The target is a SnoaL-like domain protein from Bacteroidota.

Target sequence: MLKIQKNNTPKKESITINNQNTMDLTKISNPTVKNAIEALQANDKNAWYAFFTDDVTFTDDGRTMNFKSFFDNAFNHKEKFLTIDQVDNDGKNITGNFYAGQWGTFKVFFNFHQQADGKFNRLDIGQAR

Starting nanobody, numbered sequentially along the chain: QVQLQESGGGSVQAGGSLTLSCAASGYTESLNYYGWFRQAPGKENEGVAAIDIKDGSTTYADSVKGRFTISRDNAKDTVYLRMNSLKPEDTAIYYCASDKQWFRYIEQYKYWGQGTQVTVSS

Predicted complex (target, then binder):
């Protein structure tokens, strides 16, 4: 499927100025979560998917969605965190400002559910209060 | 097999209000989600508001939250965008989009209309 060429049109306030993965991730105490977020920030979808089980379950604002379909689009549109504001639950619950493509920036949560081998079998995301 | 027609656009001064309508016709029984997107001159498409017509849940971009309200009239197959406290930066062509699935990007929607212009002068 060919991508629409519009996403290559120059943008006036391009956030690509800060897309060089310069964000400080030191608040993320869980090393597997930190590495997964690094892959997301680097727009490296293959590295991102490698942290998850094949049957991972996924919700966005409580709405069950297809994990791969959601993130293929997120990576195609360079969605990523702009800040990491809070980290809870042993480094598995991440809150920050997130660039969500056509919908703009939201304060969001990413709540990772880690199984014994270290891989994530569930990810819940959504708008934070 | 589905057509969407936006209406209700126009010119208004900052602080004013407009209500946009999106009338759906054809085989609308398969549609579960409606979204409003907008495009200002020289900018990319921007999501504005969306509604899941099965449970009534809504989503708003932060830039319009508290000012815009999306709603649906099931009897008319029509979705509305009530826009209050309009600002010059709300100036754009507004598009209605619909599909059986939720999508974050307008180009993923199977059906979307021709757009209606909203112009907000300071």
């Amino acid at each position: 499927m060919l991508k629409i060429q519009k996403n290559n049109t120059p943008k006036k306030e391009s956030i690509t100025i800060n897309n060089q993965n310069t964000m400080d991730l030191t608040k993320i105490s869980n090393p597997t979560v930190k590495n997964a977020i690094e892959a997301l920030q680097a727009n490296d979808k293959n590295a991102w998917y490698a942290f998850f089980t094949d049957d991972v379950t996924f919700t966005d604002d409580g709405r069950t969605m297809n994990f791969k379909s959601f993130f293929d689009n997120a990576f195609n549109h360079k969605e990523k965190f702009l800040t990491i504001d809070q980290v809870d639950n042993d480094g598995k619950n991440i809150t920050g400002n997130f660039y969500a493509g056509q919908w703009g920036t939201f304060k969001v949560f990413f709540n990772f559910h880690q199984q014994a081998d270290g891989k994530f079998n569930r990810l819940d995301i959504g708008q934070a209060r | 097999q589905v057509q969407l027609q936006e209406s209700g656009g126009g010119s208004v001064q900052a602080g004013g209000s407009l209500t946009l309508s999106c009338a759906a016709s054809g085989y609308t029984e398969s549609l579960n989600y409606y979204g409003w997107f907008r495009q200002a001159p020289g900018k990319e498409n921007e999501g504005v508001a969306a509604i899941d017509i099965k449970d009534g849940s809504t989503t708003y971009a932060d830039s319009v939250k508290g000012r815009f309200t999306i709603s649906r009239d099931n009897a008319k197959d029509t979705v509305y965008l009530r826009m209050n406290s309009l600002k010059p930066e709300d100036t754009a062509i507004y598009y209605c989009a619909s599909d059986k699935q939720w999508f974050r990007y307008i180009e993923q929607y199977k059906y979307w209309g021709q757009g209606t212009q909203v112009t907000v002068s300071s």

All structures and binding effects here were computed, not measured, and may be mistaken.

## Mutant 1: Y33R, A50P, W102E

The binder's Y33 grazed target R63, A50 rested on target W103, and W102 lay against target M65. With these swaps in place, predicted binding was far worse than for the starting design. No reliable pose emerged, and no single swap could be blamed.

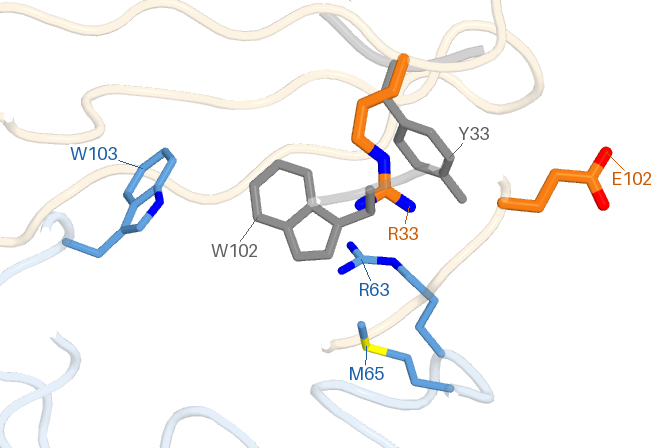
W102E and Y33R laid onto the earlier pose, with old side chains gray, new ones orange, and target R63, M65 and W103 blue. These views use one predicted model apiece and draw its polar contacts as dashes; the text follows the consensus of the predictions, so the two can differ.

## Mutant 2: S57T

S57, in CDR2, only brushed target R63. The prediction showed essentially no change from the starting design. Threonine, another small hydroxyl residue, made the same marginal contact and was not kept.

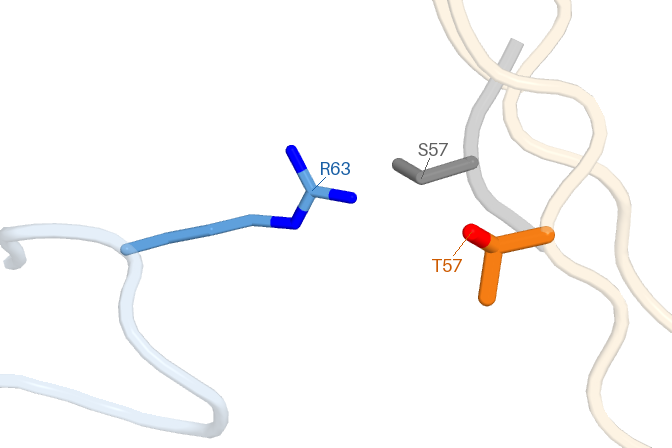
S57T beside target R63.

## Mutant 3: A50T, Y105Q, I106F

A50 sat on target W103. In CDR3, Y105 touched target H77, G101 and Q102 and hydrogen-bonded to target E79, while the I106 backbone bonded to target Q102. So edited, the binder was expected to bind far less strongly than the start. It could not be placed with confidence, leaving the cause unresolved.

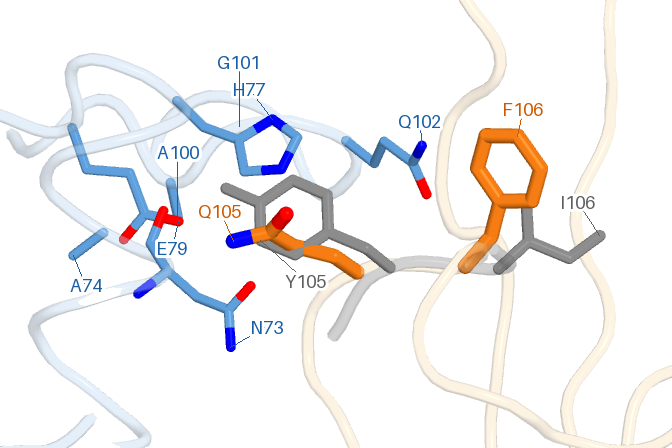
Y105Q and I106F on the earlier pose, with target H77, E79, G101 and Q102.

## Mutant 4: Y105W

This swap enlarged the ring that met target H77 and E79. The mutant was a comparable predicted hit to the starting design and was not carried forward. Tryptophan kept the hydrogen bond to target E79 and lay against target F70, N73, A74 and H77, suggesting that either aromatic hydrogen-bond donor suited this site.

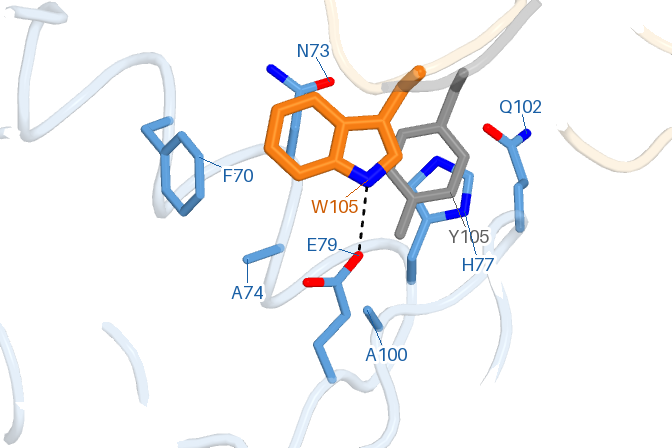
Y105W among target F70, N73, A74, H77 and E79.

## Mutant 5: Y33G, S57N, I106P

Y33 and S57 skimmed target R63, and I106 made its backbone bond to target Q102. Together the swaps worsened modelled binding relative to the start. The pose changed: G33 and P106 had no lasting contact, and N57 just reached target R129. Proline lacks a backbone NH, which may have mattered, though it was not tested alone.

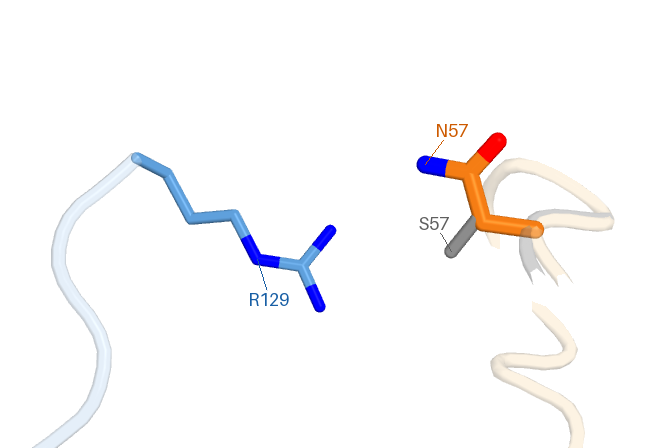
S57N near target R129, with the old binder laid onto the new pose.

## Mutant 6: R104M

R104, in CDR3, formed a salt bridge with target E79, leaned on target F70 and bonded to its backbone. With methionine in place, the target was predicted to be engaged worse than by the starting design. M104 touched target F70 and W103 and kept a backbone bond to the latter, but the side chain's polar links were gone. Hydrophobic contact apparently could not replace them.

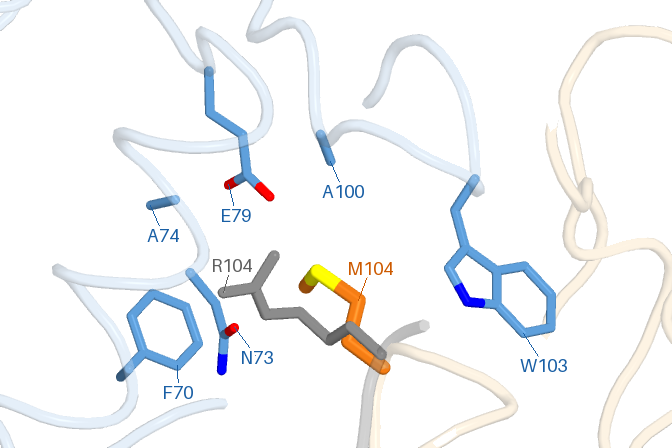
R104M with target F70, E79 and W103.

## Mutant 7: S57T, W102V, Q108D

S57 lay at the edge of target R63, W102 covered target M65, and Q108 hydrogen-bonded to target N73. The computed result was an improvement on the start, and all three swaps were kept.

The pose shifted. T57 hydrogen-bonded to target R63, binder V102 and D52 pressed against that arginine, and binder D55 formed a salt bridge with it. Binder R104 paired with target D60, D108 retained the bond to target N73, and binder A50 eased off target W103. The smaller valine may have let acidic CDR2 close around the arginine, but only S57T had been tried alone, to little effect.

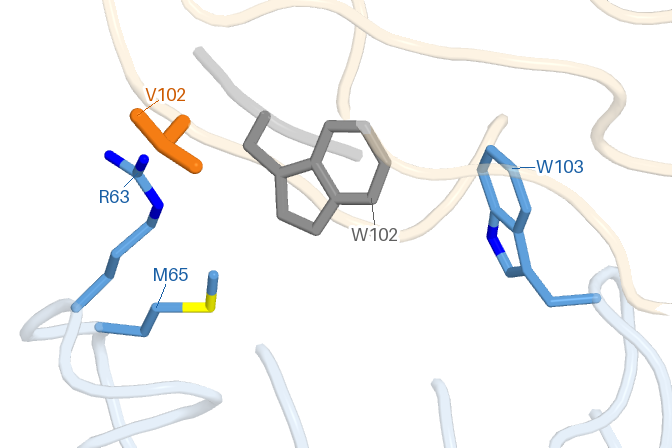
W102V with target R63, M65 and W103.

## Mutant 8: F103G

F103, in CDR3, had no stable contact with the target. The mutant was a stronger predicted hit than the best design so far, and the swap was kept. Glycine made no lasting contact either, and binder E107 lost its hydrogen bond to target Q102. The contacts did not explain the gain; perhaps glycine let the loop settle more easily.

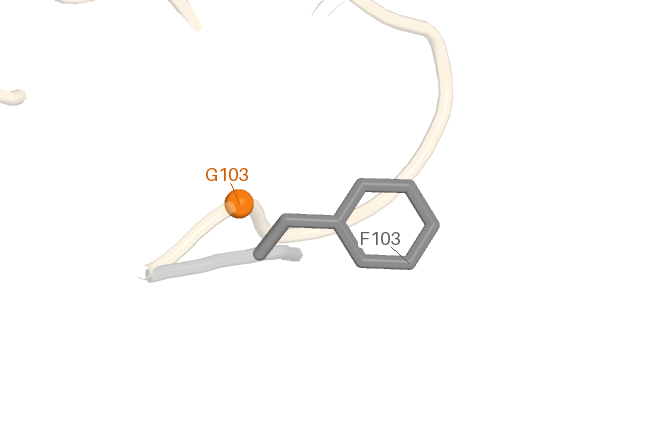
F103G, with no target residue near enough to draw.

## Mutant 9: A50V, T59L, R104V, Y105H

A50 and T59 lightly touched target W103, and R104 met target D60, M65 and F70. Y105 now lay along the target helix from F70 to H77, still bonded to target E79. These swaps greatly worsened predicted binding against the best design so far. No dependable pose remained, possibly in part because valine could not replace the arginine's salt bridge.

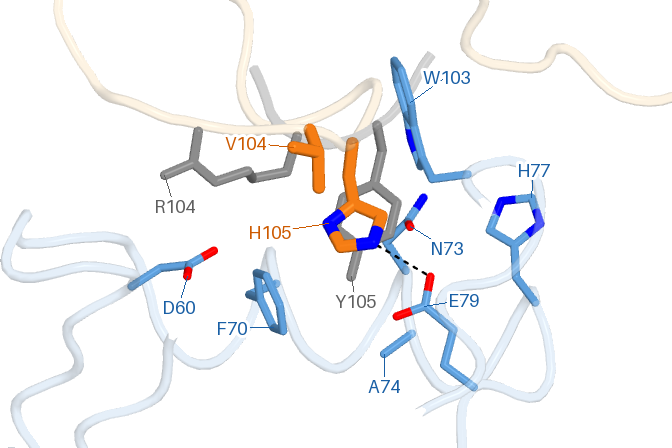
Y105H and R104V with target D60, F70, H77 and E79.

## Mutant 10: A50P, T59I, Y105D, E107T

A50 and T59 bordered target W103, Y105 covered the target helix, and E107 hydrogen-bonded to target H77. With these swaps, modelled engagement fell far below the best design so far. The pose was uncertain. An aspartate near target E79 could have been repelled, although the other swaps might have contributed.

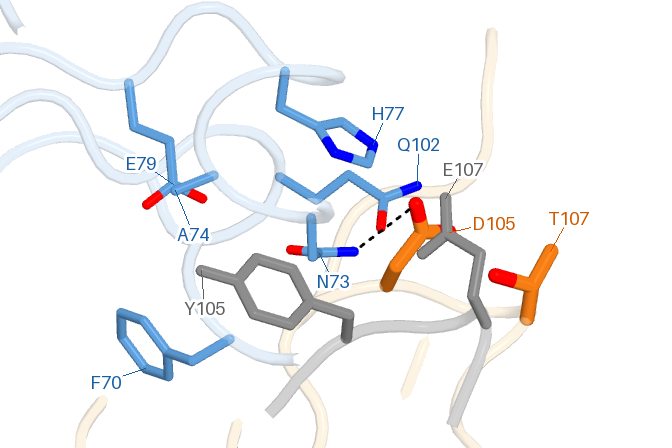
Y105D and E107T with target N73, H77 and E79.

## Mutant 11: D99I

D99, near the beginning of CDR3, made no persistent target contact. The prediction was a large regression from the best design so far. The binder had no trustworthy placement, which direct contacts could not explain.

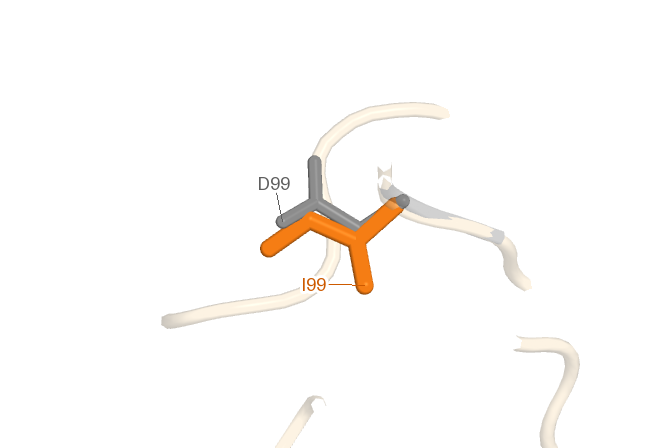
D99I on the earlier pose, with no target residue close enough to show.

## Mutant 12: E29S, D99I, Q101E, K110D

Neither E29 in CDR1 nor the three CDR3 residues touched the target consistently. Edited this way, the binder was expected to bind more strongly than the best design so far, and all four swaps were kept. The new residues also lacked steady contacts, leaving the gain unexplained. Since D99I alone had fared badly, its companions presumably compensated, perhaps through loop shape or charge distribution.

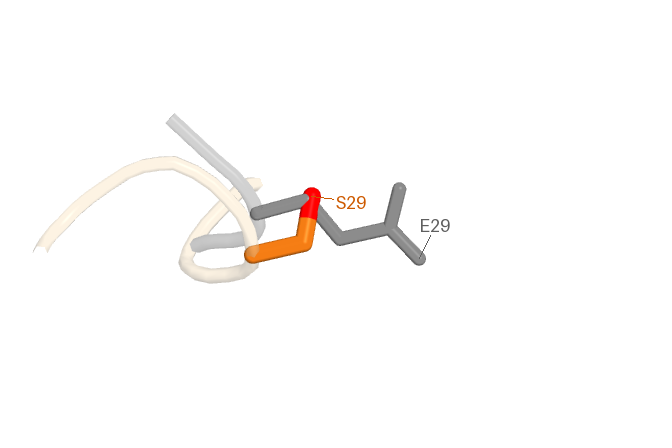
E29S, with no target residue within drawing range.

## Mutant 13: D52Y

D52, in CDR2, lay against target R63 and formed a salt bridge with it. The mutant was a far weaker predicted hit than the best design so far. Tyrosine still touched the arginine but offered no countercharge, and binder R104 lost its packing and a hydrogen bond with target D60. The site seemed to favor a small acid over a neutral ring.

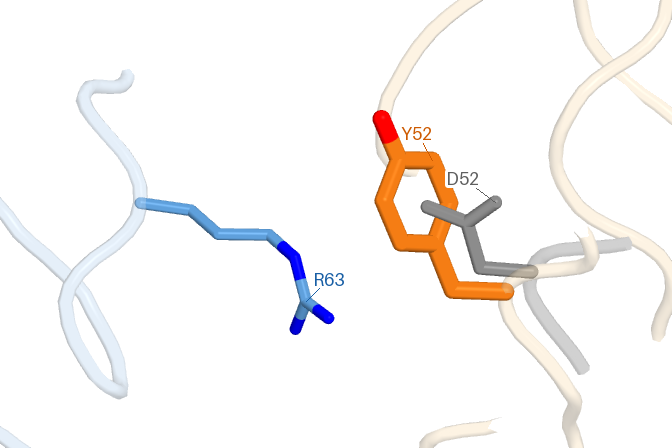
D52Y beside target R63.

## Mutant 14: I106Q

I106 held target Q102 through both packing and a backbone hydrogen bond. The swap sharply worsened computed binding relative to the best design so far. Glutamine scarcely reached target Q102, and binder R104 switched from target D60 back to target E79. The branched, nonpolar isoleucine probably helped hold CDR3 in register.

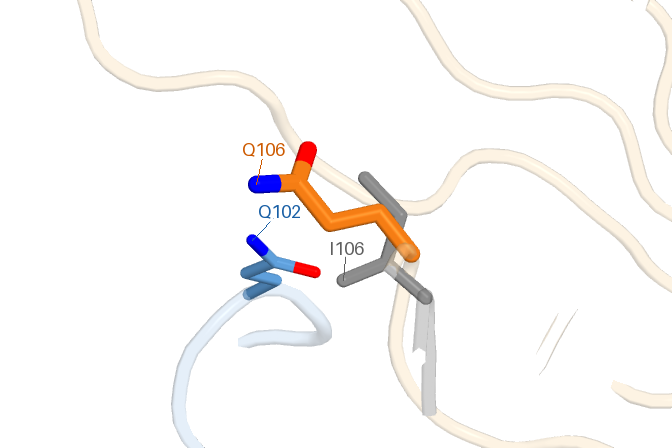
I106Q beside target Q102.

## Mutant 15: D52E, Y105R, E107Y

D52 paired with target R63, while Y105 and E107 both rested on target N73 and H77. With these swaps in place, predicted engagement was far poorer than for the best design so far. No credible pose was found; disturbing both patches at once may have been too much.

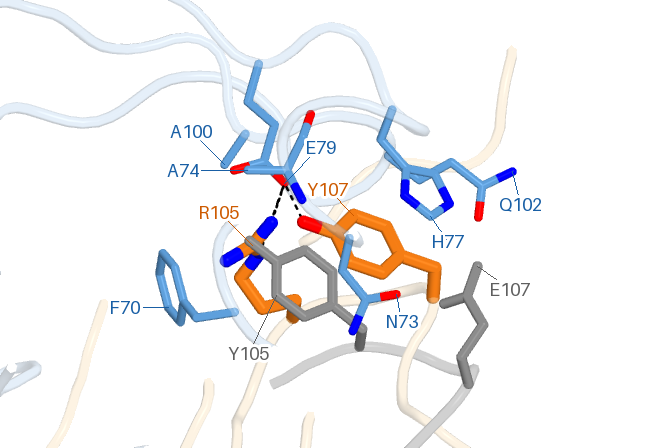
Y105R and E107Y with target N73, H77, E79 and Q102.

## Mutant 16: D55G, R104N, Y105L, I106V

The old residues bonded to target R63, D60, E79 and Q102, respectively. The modelled result was a steep decline from the best design so far. The complex was poorly defined, plausibly because two salt bridges and an aromatic donor were removed together.

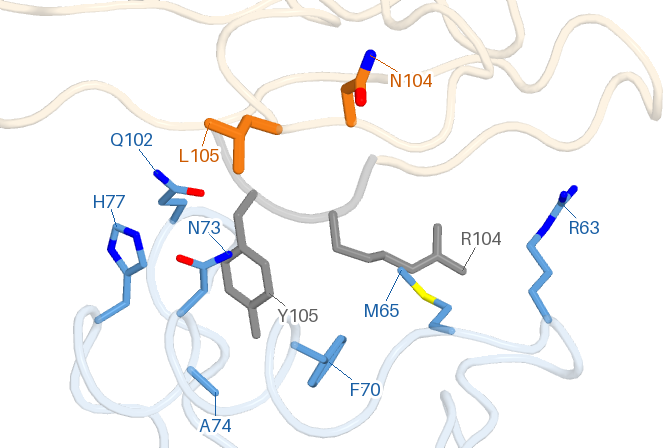
R104N and Y105L on the earlier pose, with target R63, M65, F70 and H77.

## Mutant 17: T57D, V102W, Y105K, I106Q

T57 now only grazed target R63, V102 touched target R63 and M65, Y105 lined the target helix, and I106 held target Q102. The edited binder was expected to bind far less strongly than the best design so far. Its placement was unreliable. I106Q had been damaging alone and may have been again.

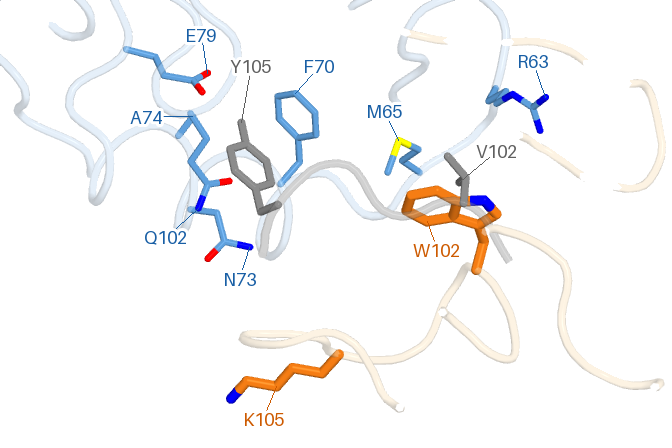
Y105K and V102W on the earlier pose, with target R63, M65, F70 and E79.

## Mutant 18: A50S, V102I, Y105F, D108Y

A50 and D108 brushed target W103 and N73, respectively, V102 met target R63 and M65, and Y105 bonded to target E79. This mutant was a much weaker predicted hit than the best design so far. No convincing pose emerged. Phenylalanine lacks tyrosine's hydroxyl, but that loss could not be separated from the other swaps.

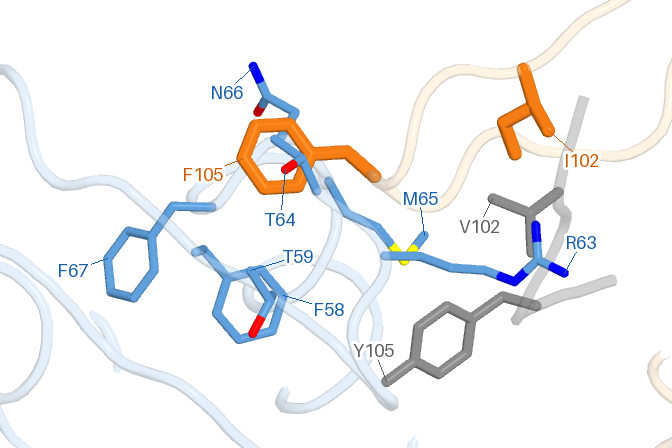
Y105F and V102I on the earlier pose, with target F58, R63, M65 and F67.

## The best design

Mutant 12 was the best overall, with far better predicted binding than the start and a confidently modelled interface. It carried E29S, S57T, D99I, Q101E, W102V, F103G, Q108D and K110D.

Final sequence: QVQLQESGGGSVQAGGSLTLSCAASGYTSSLNYYGWFRQAPGKENEGVAAIDIKDGTTTYADSVKGRFTISRDNAKDTVYLRMNSLKPEDTAIYYCASIKEVGRYIEDYDYWGQGTQVTVSS

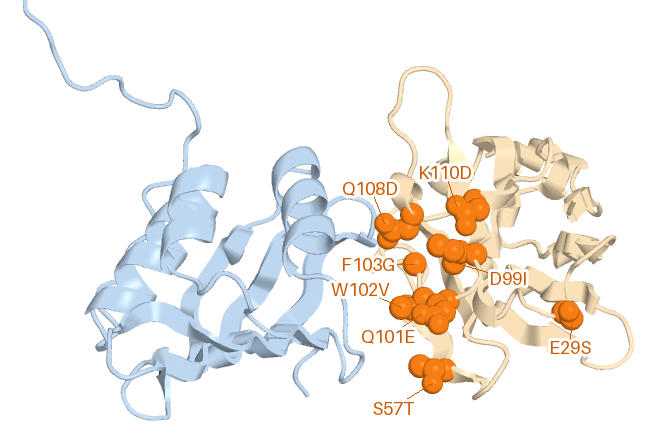
The final complex, with the target pale blue, the binder pale orange, and side chains that differ from the start as orange spheres.

## What the target wanted

The predictions favored acids at binder positions 52 and 55 around target R63, with compact V102 against target R63 and M65. In CDR3 they favored arginine at 104 to reach target D60, an aromatic donor at 105 to cover the helix and bond to target E79, and nonpolar isoleucine at 106 against target Q102. Binder E107 added a hydrogen bond to target H77. Binder F37, T59 and A61 surrounded target W103, while binder G47 and D62 made backbone bonds to target Q102 and W103.

The clearest things to avoid, judging by single-swap predictions, were a neutral ring at binder position 52, loss of charge at 104 and a polar amide at 106. Every combination that replaced Y105 also fared badly, though none isolated it. Binder positions 99 and 103 mattered without steady target contact, so such loop swaps were best judged together with the rest of the sequence.